# Substitutions in an antibody against a phosphopantetheine-binding protein

The antibody Fv studied here covers a mixed surface on a phosphopantetheine-binding protein from Actinomycetes: a hydrophobic helical face bordered by loops and acidic side chains.

Target sequence: MLAPVHAITTELIVGLIQAQVPDLGAEIPLSGDTDLWAAGMDSLSSVAVIVAVEEECDVEFPDELLTREVFSSAASIAAAVRSLT

Starting design: VH: QVQLVQSGAELKKPGSSVKVSCKASGYTSTDRNRNWVKQAPGQGLEWIGRIYHGFEGAHYNQDFKDKATLTVDKSTNTAYMELSSLRSEDTAVYYCARRPSRNNLDWGQGTLVTVSS VL: DIQMTQSPSTLSASVGDRVTITCKASENARRKVSWYQQKPGKAPKLLIYGNHGLSTGVPSRFSGSGSGTDFTLTISSLQPDDFATYYCGQYMNGEYTFGQGTKVEVK

The two are predicted to dock like this:
Amino acid sequence: MLAPVHAITTELIVGLIQAQVPDLGAEIPLSGDTDLWAAGMDSLSSVAVIVAVEEECDVEFPDELLTREVFSSAASIAAAVRSLT
Amino acid sequence: QVQLVQSGAELKKPGSSVKVSCKASGYTSTDRNRNWVKQAPGQGLEWIGRIYHGFEGAHYNQDFKDKATLTVDKSTNTAYMELSSLRSEDTAVYYCARRPSRNNLDWGQGTLVTVSS
Amino acid sequence: DIQMTQSPSTLSASVGDRVTITCKASENARRKVSWYQQKPGKAPKLLIYGNHGLSTGVPSRFSGSGSGTDFTLTISSLQPDDFATYYCGQYMNGEYTFGQGTKVEVK
């Protein structure tokens, strides 16, 4: 299996979050370390982010990775996706 | 090994509501998704939706958005599905399920809900 | 929305037969398919994940194949324990979609 041209990066995940939750960090750009829950991610927007990440990265998150801790930043999401690939 | 144990069978009248529980055993982490699936008598499987335990957010099949409400009690690791305004076509076995790994579901034993006058 | 269509709906077979069940997705989503076995009064049981991965404890006479829109479950030599209903399932856009089922019954 050949690796895809794009790697699973924190920047890729930031872009997915911005697309799904455009108001998140609207005044100050999101970084990979931004605490997404403190920045305003809620129950509905978190589901949108999960679905977008699964689709773009071609992964299915198992129960143990669908946590507030894993979804607290783009960096932690990216690390979780890498653990699945 | 995680097992899903559902509440017992329910006999309900049209117009009432029912709340089915699904408790996970054998794992104490709060990171529990619960999918819900309907199987009407002699019929196939219909996915109702999923509650994300850690987020308390739910994703619903559009056909069930006005019928089902999914919740979770984090302290007991128990997921609930409430069905409102019950009708005879809501008679079914309702399963809860989790996704322990990619591309699969691991199912509870099912809860029969019977709606009759 | 992706729909999964199984064929046949019912299949009569004898012990020892090779049984083939197909599942067609309405779109090429490049997603993988799971196969489940269900006996009356019981919850579905996972057989195959990821198009062809055998779940723990599932006999090797079960196999899965396919990609794109066309997927197949094969039982190479049907055993008495294999008379049951089989479902394909797919996960996409945060949703599970199931085929309508294939009942494998005694000829």
């Amino acid at each position: 299996m050949l690796a895809p041209v794009h790697a699973i990066t924190t920047e890729l995940i930031v872009g997915l979050i911005q697309a799904q939750v455009p108001d998140l960090g609207a005044e100050i750009p999101l970084s990979g370390d931004t605490d997404l829950w403190a920045a305003g991610m809620d129950s509905l927007s978190s589901v949108a982010v999960i679905v977008a990440v699964e689709e773009e990265c071609d992964v299915e998150f198992p129960d143990e990775l669908l946590t507030r801790e894993v979804f607290s930043s783009a960096a932690s999401i990216a690390a979780a996706v890498r653990s699945l690939t | 090994q995680v097992q899903l144990v559902q509440s017992g069978a329910e006999l309900k009248k049209p117009g009432s509501s029912v709340k089915v529980s699904c408790k996970a055993s054998g794992y104490t982490s709060t990171d529990r998704n619960r999918n819900w699936v309907k199987q009407a008598p002699g019929q196939g499987l219909e996915w109702i939706g999923r509650i994300y335990h850690g987020f308390e957010g739910a994703h619903y099949n559009q056909d069930f958005k006005d019928k089902a409400t999914l919740t979770v009690d984090k302290s007991t690791n128990t997921a609930y599905m409430e069905l409102s305004s019950l009708r005879s076509e809501d008679t079914a076995v309702y399963y809860c399920a989790r996704r322990p790994s990619r591309n699969n579901l691991d199912w509870g034993q099912g809860t029969l809900v019977t709606v009759s006058s | 929305d992706i729909q999964m269509t199984q064929s046949p709906s019912t299949l009569s077979a004898s012990v020892g037969d090779r049984v083939t069940i197909t599942c067609k997705a309405s779109e090429n989503a490049r997603r993988k398919v799971s196969w489940y076995q269900q006996k009356p009064g019981k919850a579905p049981k996972l057989l195959i994940y990821g198009n062809h991965g055998l779940s723990t404890g599932v006999p090797s006479r079960f196999s899965g194949s396919g990609s794109g829109t066309d997927f197949t479950l094969t039982i190479s030599s049907l055993q008495p324990d294999d008379f049951a209903t089989y479902y394909c399932g797919q996960y996409m856009n945060g949703e599970y979609t199931f085929g309508q089922g294939t009942k494998v019954e005694v000829k």

Nothing here is measured in a laboratory; both structures and outcomes are computed. Numbering runs sequentially along each chain. Each variant is built on and compared with the working design, the best so far.

## Aspartate in place of heavy-chain Gly57, isoleucine in place of heavy-chain Arg99

Problem: Gly57 grazes target Ser43 and Val47. Arg99 forms a salt bridge with target Glu54 and hydrogen-bonds to the backbones of Phe61 and Asp63. What follows when both change?

Solution: The pair is computed to be strongly unfavorable, with no reliable pose. Removing positive charge and adding negative charge probably suits this acidic surface poorly, though the effects cannot be separated.

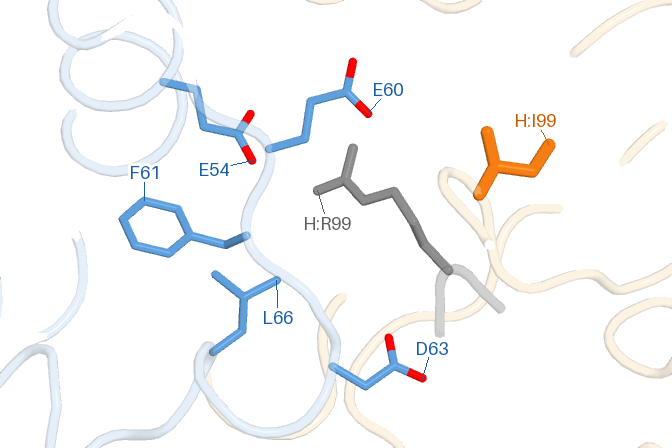
Heavy-chain isoleucine in place of Arg99 near target Glu54, Glu60 and Asp63, with the old side chain gray, the new one orange and target residues blue. The close-ups each come from a single predicted structure, whose polar contacts are dashed; some don't hold up in repeat predictions, and the text doesn't count them.

## Tyrosine in place of heavy-chain Ser29

Problem: Ser29, in CDR-H1, has no steady target contact. Can a substitution here matter?

Solution: The computed effect is strongly favorable, and this becomes the working design. Tyr29 makes no steady contact either, but light-chain Tyr96 gains a hydrogen bond to target Glu60. Heavy-chain Arg99 loses its bonds to target Glu54 and Phe61, and heavy-chain Asp31 approaches the like-charged target Asp63. These contacts do not explain the gain; an indirect effect on loop shape is possible.

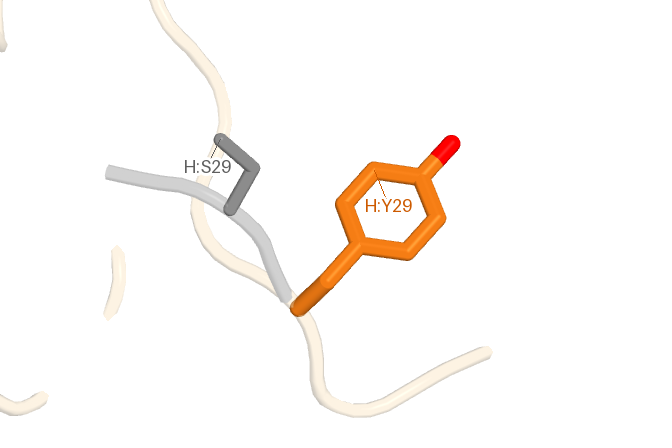
Heavy-chain tyrosine in place of Ser29, with no target residue close enough to draw.

## Serine in place of heavy-chain Gly54

Problem: Gly54, in CDR-H2, brushes target Arg68. Is a small side chain welcome?

Solution: This variant is computed to be strongly unfavorable. Serine grazes target Leu66, Thr67 and Arg68, and heavy-chain Phe55 gains a backbone hydrogen bond to target Ser43. However, heavy-chain Arg99 and Arg102 lose hydrogen bonds to the backbones of target Asp63 and Leu84, respectively. The cost may lie in those more distant losses.

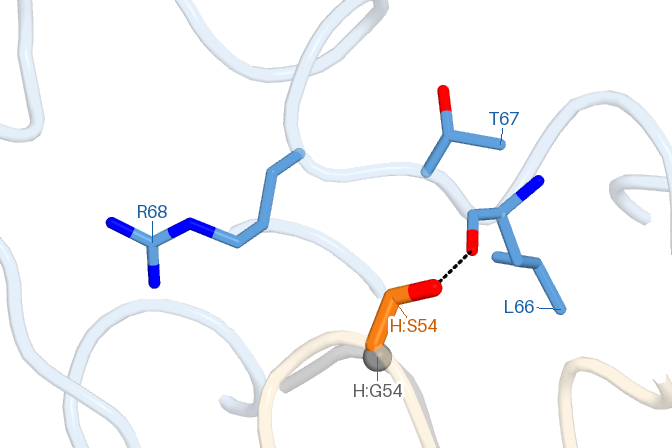
Heavy-chain serine in place of Gly54, beside target Leu66, Thr67 and Arg68.

## Valine in place of heavy-chain Asn33

Problem: Asn33 rests against target Asp63. How does a nonpolar residue fare there?

Solution: Valine is computed to be highly unfavorable, and the pose becomes uncertain. It cannot offer the carboxylate a side-chain hydrogen bond, as Asn33 does in the starting design.

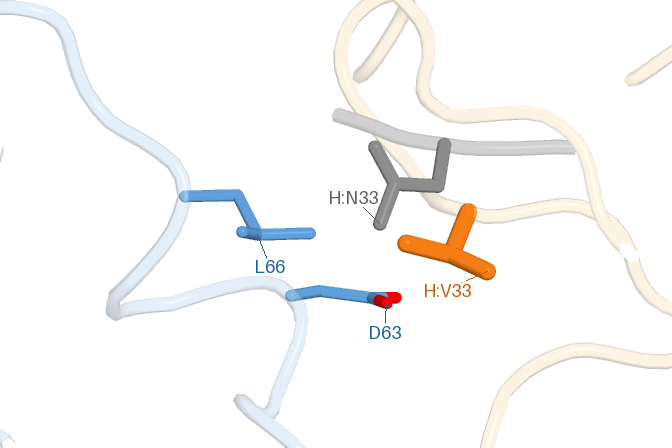
Heavy-chain valine in place of Asn33, near target Asp63 and Leu66.

## Aspartate in place of both heavy-chain Asn33 and Gly57

Problem: Asn33 contacts target Asp63, while Gly57 skims target Ser43. What do two acids do?

Solution: Together they are computed to be very unfavorable, leaving no dependable pose. Asp33 would plausibly repel target Asp63, but Asp57 may also contribute.

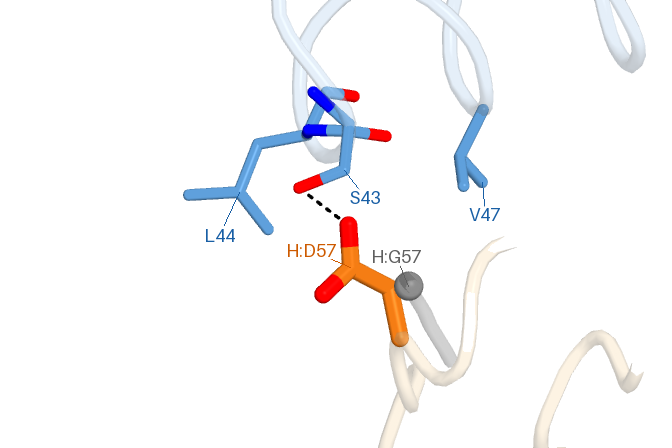
Heavy-chain aspartate in place of Gly57, near target Ser43, Leu44 and Val47.

## Lysine in place of light-chain Arg30

Problem: Arg30 lies against target Leu2. Are two positive residues interchangeable here?

Solution: The exchange is computed to be strongly unfavorable, and no convincing pose emerges. Charge is preserved, so arginine's reach or flat guanidinium group may matter, though its modest contact hardly explains so large an effect.

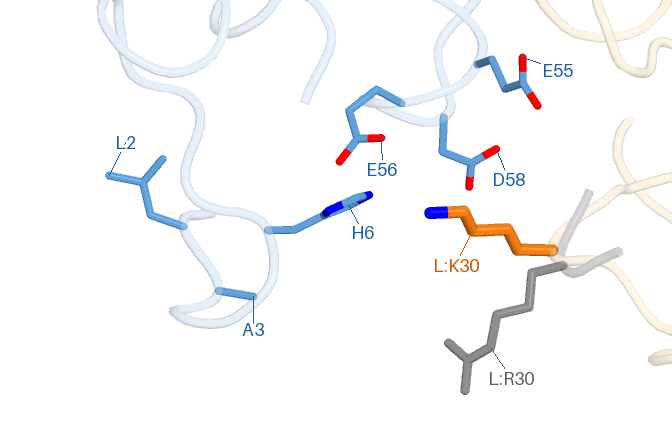
Light-chain lysine in place of Arg30, near target Leu2, Glu55, Glu56 and Asp58.

## Tyrosine in place of heavy-chain Asn33, asparagine in place of light-chain Met92

Problem: Asn33 sits against target Asp63, and Met92 just reaches target Glu55. How does this combination fare?

Solution: The computed result is highly unfavorable, with no trustworthy pose. Tyrosine may be too bulky for a site suited to a small neutral amide, but its effect is not isolated.

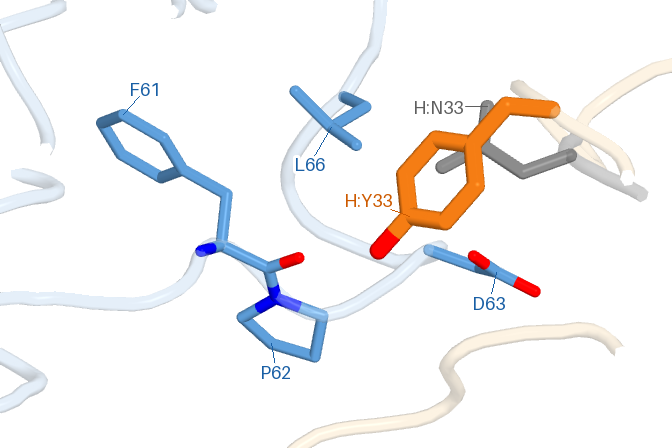
Heavy-chain tyrosine in place of Asn33, near target Pro62, Asp63 and Leu66.

## Alanine in place of light-chain Gly94

Problem: Gly94, in CDR-L3, grazes target Val51, Glu54 and Glu55. What does one methyl group change?

Solution: Alanine is computed to be strongly unfavorable, and the model cannot place the antibody reliably. The loop may need glycine's backbone freedom, or lack room against the helix.

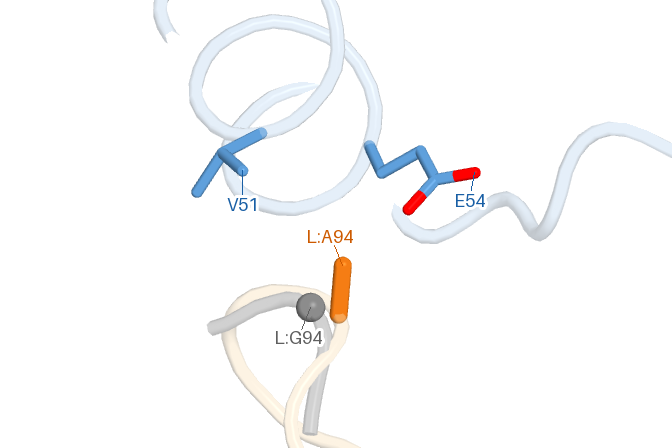
Light-chain alanine in place of Gly94, beside target Val51 and Glu54.

## Tryptophan in place of heavy-chain Gly54, glycine in place of heavy-chain Ala58

Problem: Gly54 lightly touches target Arg68, and Ala58 target Val47. What comes of enlarging one and trimming the other?

Solution: This pair is computed to be very unfavorable. Tryptophan only brushes target Leu66 and Arg68, and Gly58 has no steady contact. Heavy-chain Arg32 and Asn33 now pack against target Leu66, and heavy-chain Phe55 hydrogen-bonds through its backbone to target Ser43. These gains leave the outcome unexplained.

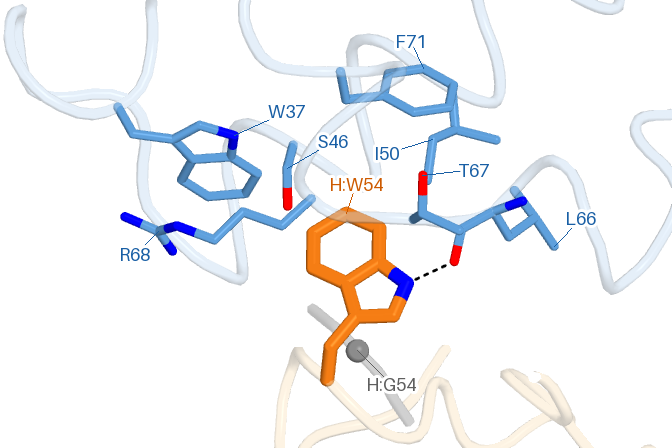
Heavy-chain tryptophan in place of Gly54, with target Trp37, Leu66, Arg68 and Phe71.

## Glutamine in place of light-chain Tyr96

Problem: Tyr96 packs against target Glu60 and hydrogen-bonds to it. Can another hydrogen-bond donor serve?

Solution: Glutamine is computed to be strongly unfavorable, without a reliable pose. The rigid ring probably supplies reach and packing that a flexible amide cannot.

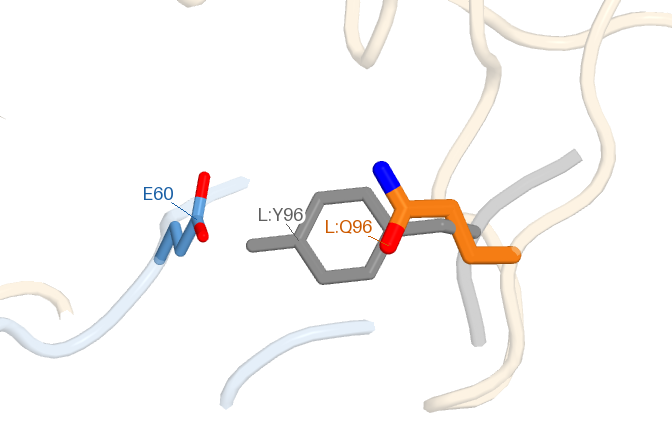
Light-chain glutamine in place of Tyr96, near target Glu60.

## Leucine in place of heavy-chain Tyr52, asparagine in place of light-chain Gly94

Problem: Tyr52 packs against target Val47, Ile50 and Leu66, while Gly94 skims Val51, Glu54 and Glu55. How are these substitutions received?

Solution: The variant is computed to be highly unfavorable, its pose uncertain. Leucine may cover the hydrophobic patch less fully, but losing Gly94, already costly with alanine, could be enough.

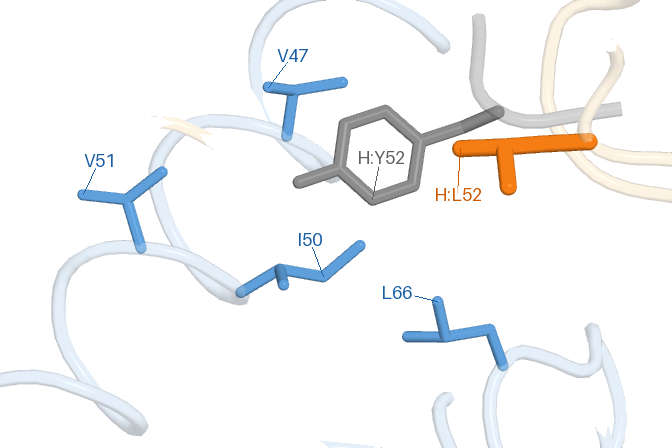
Heavy-chain leucine in place of Tyr52, near target Val47, Ile50, Val51 and Leu66.

## Leucine in place of heavy-chain Ser101

Problem: Ser101, in CDR-H3, grazes target Pro62. What does a larger hydrophobic residue bring?

Solution: Its computed effect is strongly unfavorable. Leucine packs against target Pro62 and makes a backbone hydrogen bond to Glu64, while light-chain Arg30 reaches target Met1. But the pose shifts, breaking hydrogen bonds from heavy-chain Arg102 to target Leu84 and from light-chain Tyr96 to target Glu60. The local gain apparently costs the wider fit.

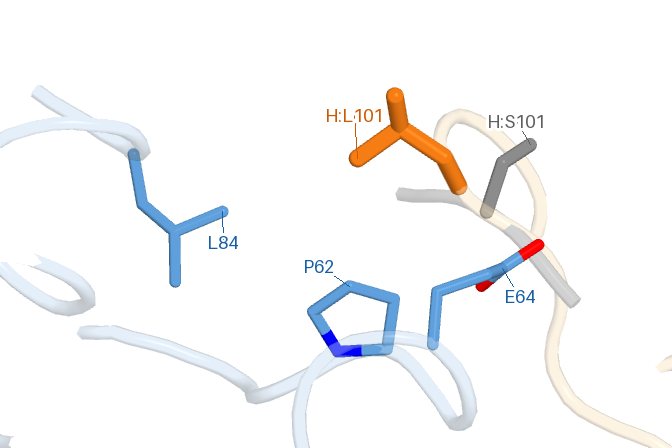
Heavy-chain leucine in place of Ser101, near target Pro62, Glu64 and Leu84.

## Isoleucine in place of heavy-chain Arg32, asparagine in place of heavy-chain Ser101

Problem: Arg32 has no steady target contact, and Ser101 brushes target Pro62. What happens when both are replaced?

Solution: The pair is computed to be favorable and joins the working design. Ile32 grazes target Asp63, and Asn101 grazes Pro62. Heavy-chain Arg98 gains a salt bridge with Asp63, heavy-chain Asp31 no longer crowds that acid, and heavy-chain Phe55 gains a backbone hydrogen bond to target Ser43. Better charge pairing is a plausible reason, though neither substitution can be credited alone.

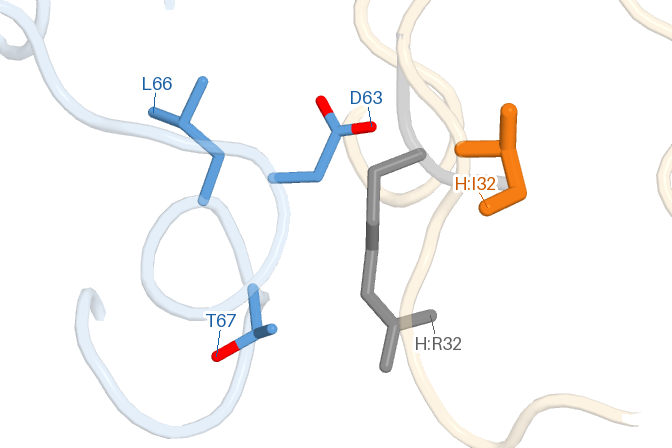
Heavy-chain isoleucine in place of Arg32, near target Asp63, Leu66 and Thr67.

## Histidine in place of both heavy-chain Tyr52 and Arg102

Problem: Tyr52 covers target Val47, Ile50 and Leu66, and Arg102 hydrogen-bonds to the backbone of target Leu84. Can histidine fill these roles?

Solution: The combination is computed to be very unfavorable. His52 only skims the hydrophobic patch, His102 merely brushes target Glu60, and the salt bridge from heavy-chain Arg98 to target Asp63 disappears. Histidine may be too short at either position.

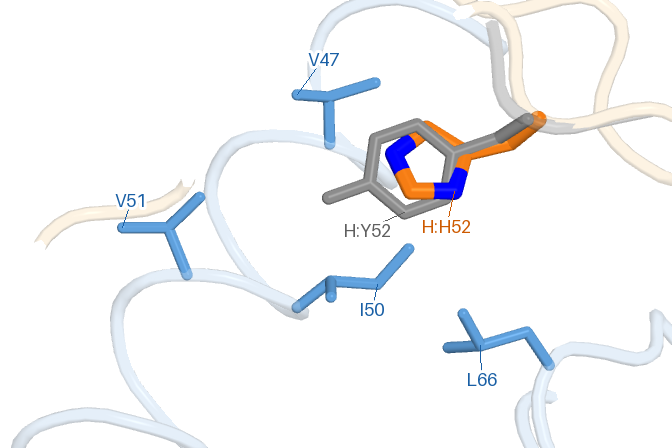
Heavy-chain histidine in place of Tyr52, near target Val47, Ile50, Val51 and Leu66.

## Leucine in place of heavy-chain Ile32

Problem: Ile32 lightly touches target Asp63. Does side-chain branching matter here?

Solution: Leucine is computed to be roughly neutral, so the working design keeps isoleucine. Leu32 has no steady target contact, suggesting that the light touch contributes little.

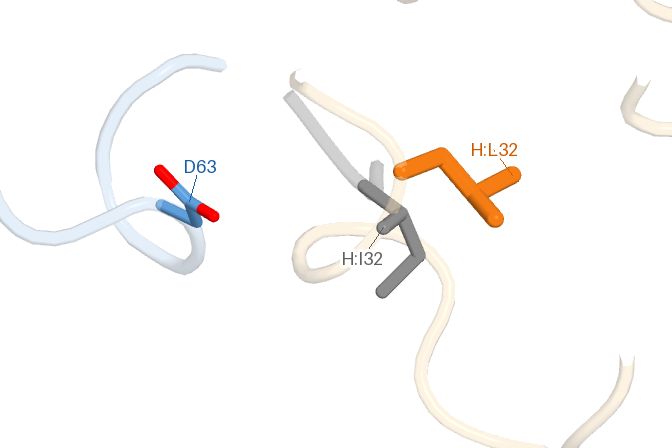
Heavy-chain leucine in place of Ile32, near target Asp63.

## Serine in place of heavy-chain Gly54, aspartate in place of heavy-chain Glu56

Problem: Gly54 grazes target Arg68, and Glu56 grazes target Ser43. How does this CDR-H2 pair fare?

Solution: It is computed to be favorable, and both substitutions are carried forward. Ser54 brushes target Leu66 and Arg68, while Asp56 makes a backbone hydrogen bond to Ser43 that may steady the loop. Serine alone was costly earlier, so its effect seems to depend on context, whether Asp56 or the changes at heavy-chain positions 32 and 101.

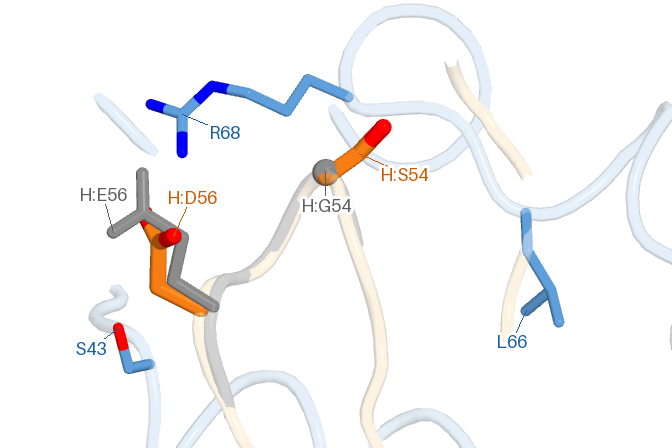
Heavy-chain serine in place of Gly54 and aspartate in place of Glu56, near target Ser43, Leu66 and Arg68.

## Proline in place of heavy-chain Arg99, aspartate in place of light-chain Asn93

Problem: Arg99 now forms a salt bridge with target Glu60 and a backbone hydrogen bond with Asp63. The backbone of Asn93 hydrogen-bonds to target Glu55. What do the replacements do?

Solution: They are computed to be unfavorable. Pro99 only grazes target Asp63, and Asp93 presses against the like-charged Glu55. Heavy-chain Arg50 takes over the salt bridge with target Glu60, and heavy-chain Ser54 hydrogen-bonds to the backbone of target Leu66, which may limit the damage.

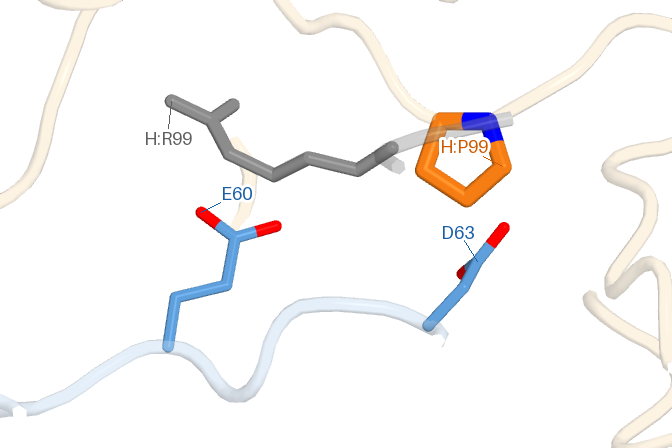
Heavy-chain proline in place of Arg99, near target Glu60 and Asp63.

## Aspartate in place of heavy-chain Tyr52, proline in place of light-chain Gly94

Problem: Tyr52 lies on target Val47, Ile50 and Leu66, and Gly94 skims Val51 and Glu54. What follows from an acid and a rigid ring?

Solution: The computed outcome is strongly unfavorable, with no dependable pose. A charge against hydrophobic residues and a constrained CDR-L3 backbone are both plausible causes.

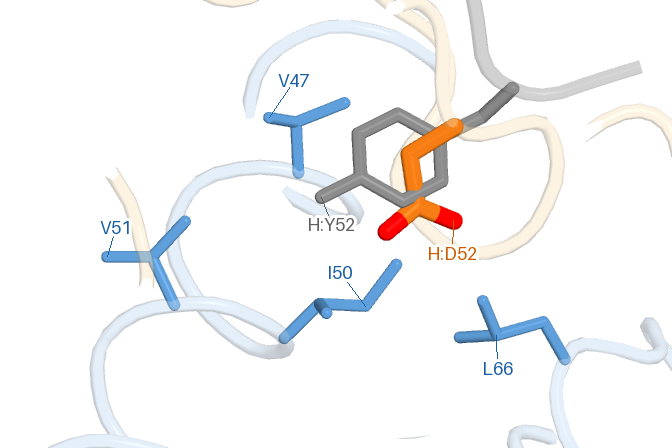
Heavy-chain aspartate in place of Tyr52, near target Val47, Ile50, Val51 and Leu66.

## The final design and what the predictions favor

The best design carries heavy-chain Tyr29, Ile32, Ser54, Asp56 and Asn101. It is computed to be far more favorable than the start, with a confidently predicted interface.

Final design: VH: QVQLVQSGAELKKPGSSVKVSCKASGYTYTDINRNWVKQAPGQGLEWIGRIYHSFDGAHYNQDFKDKATLTVDKSTNTAYMELSSLRSEDTAVYYCARRPNRNNLDWGQGTLVTVSS VL: DIQMTQSPSTLSASVGDRVTITCKASENARRKVSWYQQKPGKAPKLLIYGNHGLSTGVPSRFSGSGSGTDFTLTISSLQPDDFATYYCGQYMNGEYTFGQGTKVEVK

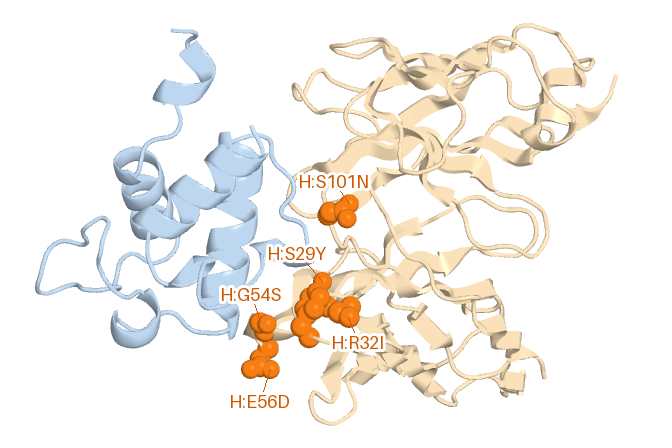
The final complex, with the target pale blue, the binder pale orange and side chains that differ from the start as orange spheres.

On the hydrophobic face, the predictions favor large aromatic residues: heavy-chain Tyr52 over target Val47, Ile50 and Leu66, and heavy-chain Phe55, never varied, reaching Trp37 and Phe71. Backbone hydrogen bonds from heavy-chain Phe55 and Asp56 meet target Ser43.

Along the acidic border, they favor arginines and neutral hydrogen-bond donors. Heavy-chain Asn33 and Arg98 engage target Asp63, heavy-chain Arg99 and light-chain Tyr96 engage Glu60, light-chain Tyr91 meets Glu54, and light-chain Arg31 pairs with Glu55 and Asp58. Heavy-chain Arg102 reaches the backbone of target Leu84.

The predictions also favor keeping light-chain Arg30 and Gly94, and avoiding leucine at heavy-chain position 101. They suggest avoiding smaller residues at heavy-chain position 52 and acids facing the target's acids, although that evidence comes from paired substitutions. Finally, they favor attention to residues with little or no direct contact, such as heavy-chain Tyr29, which may help by positioning the rest.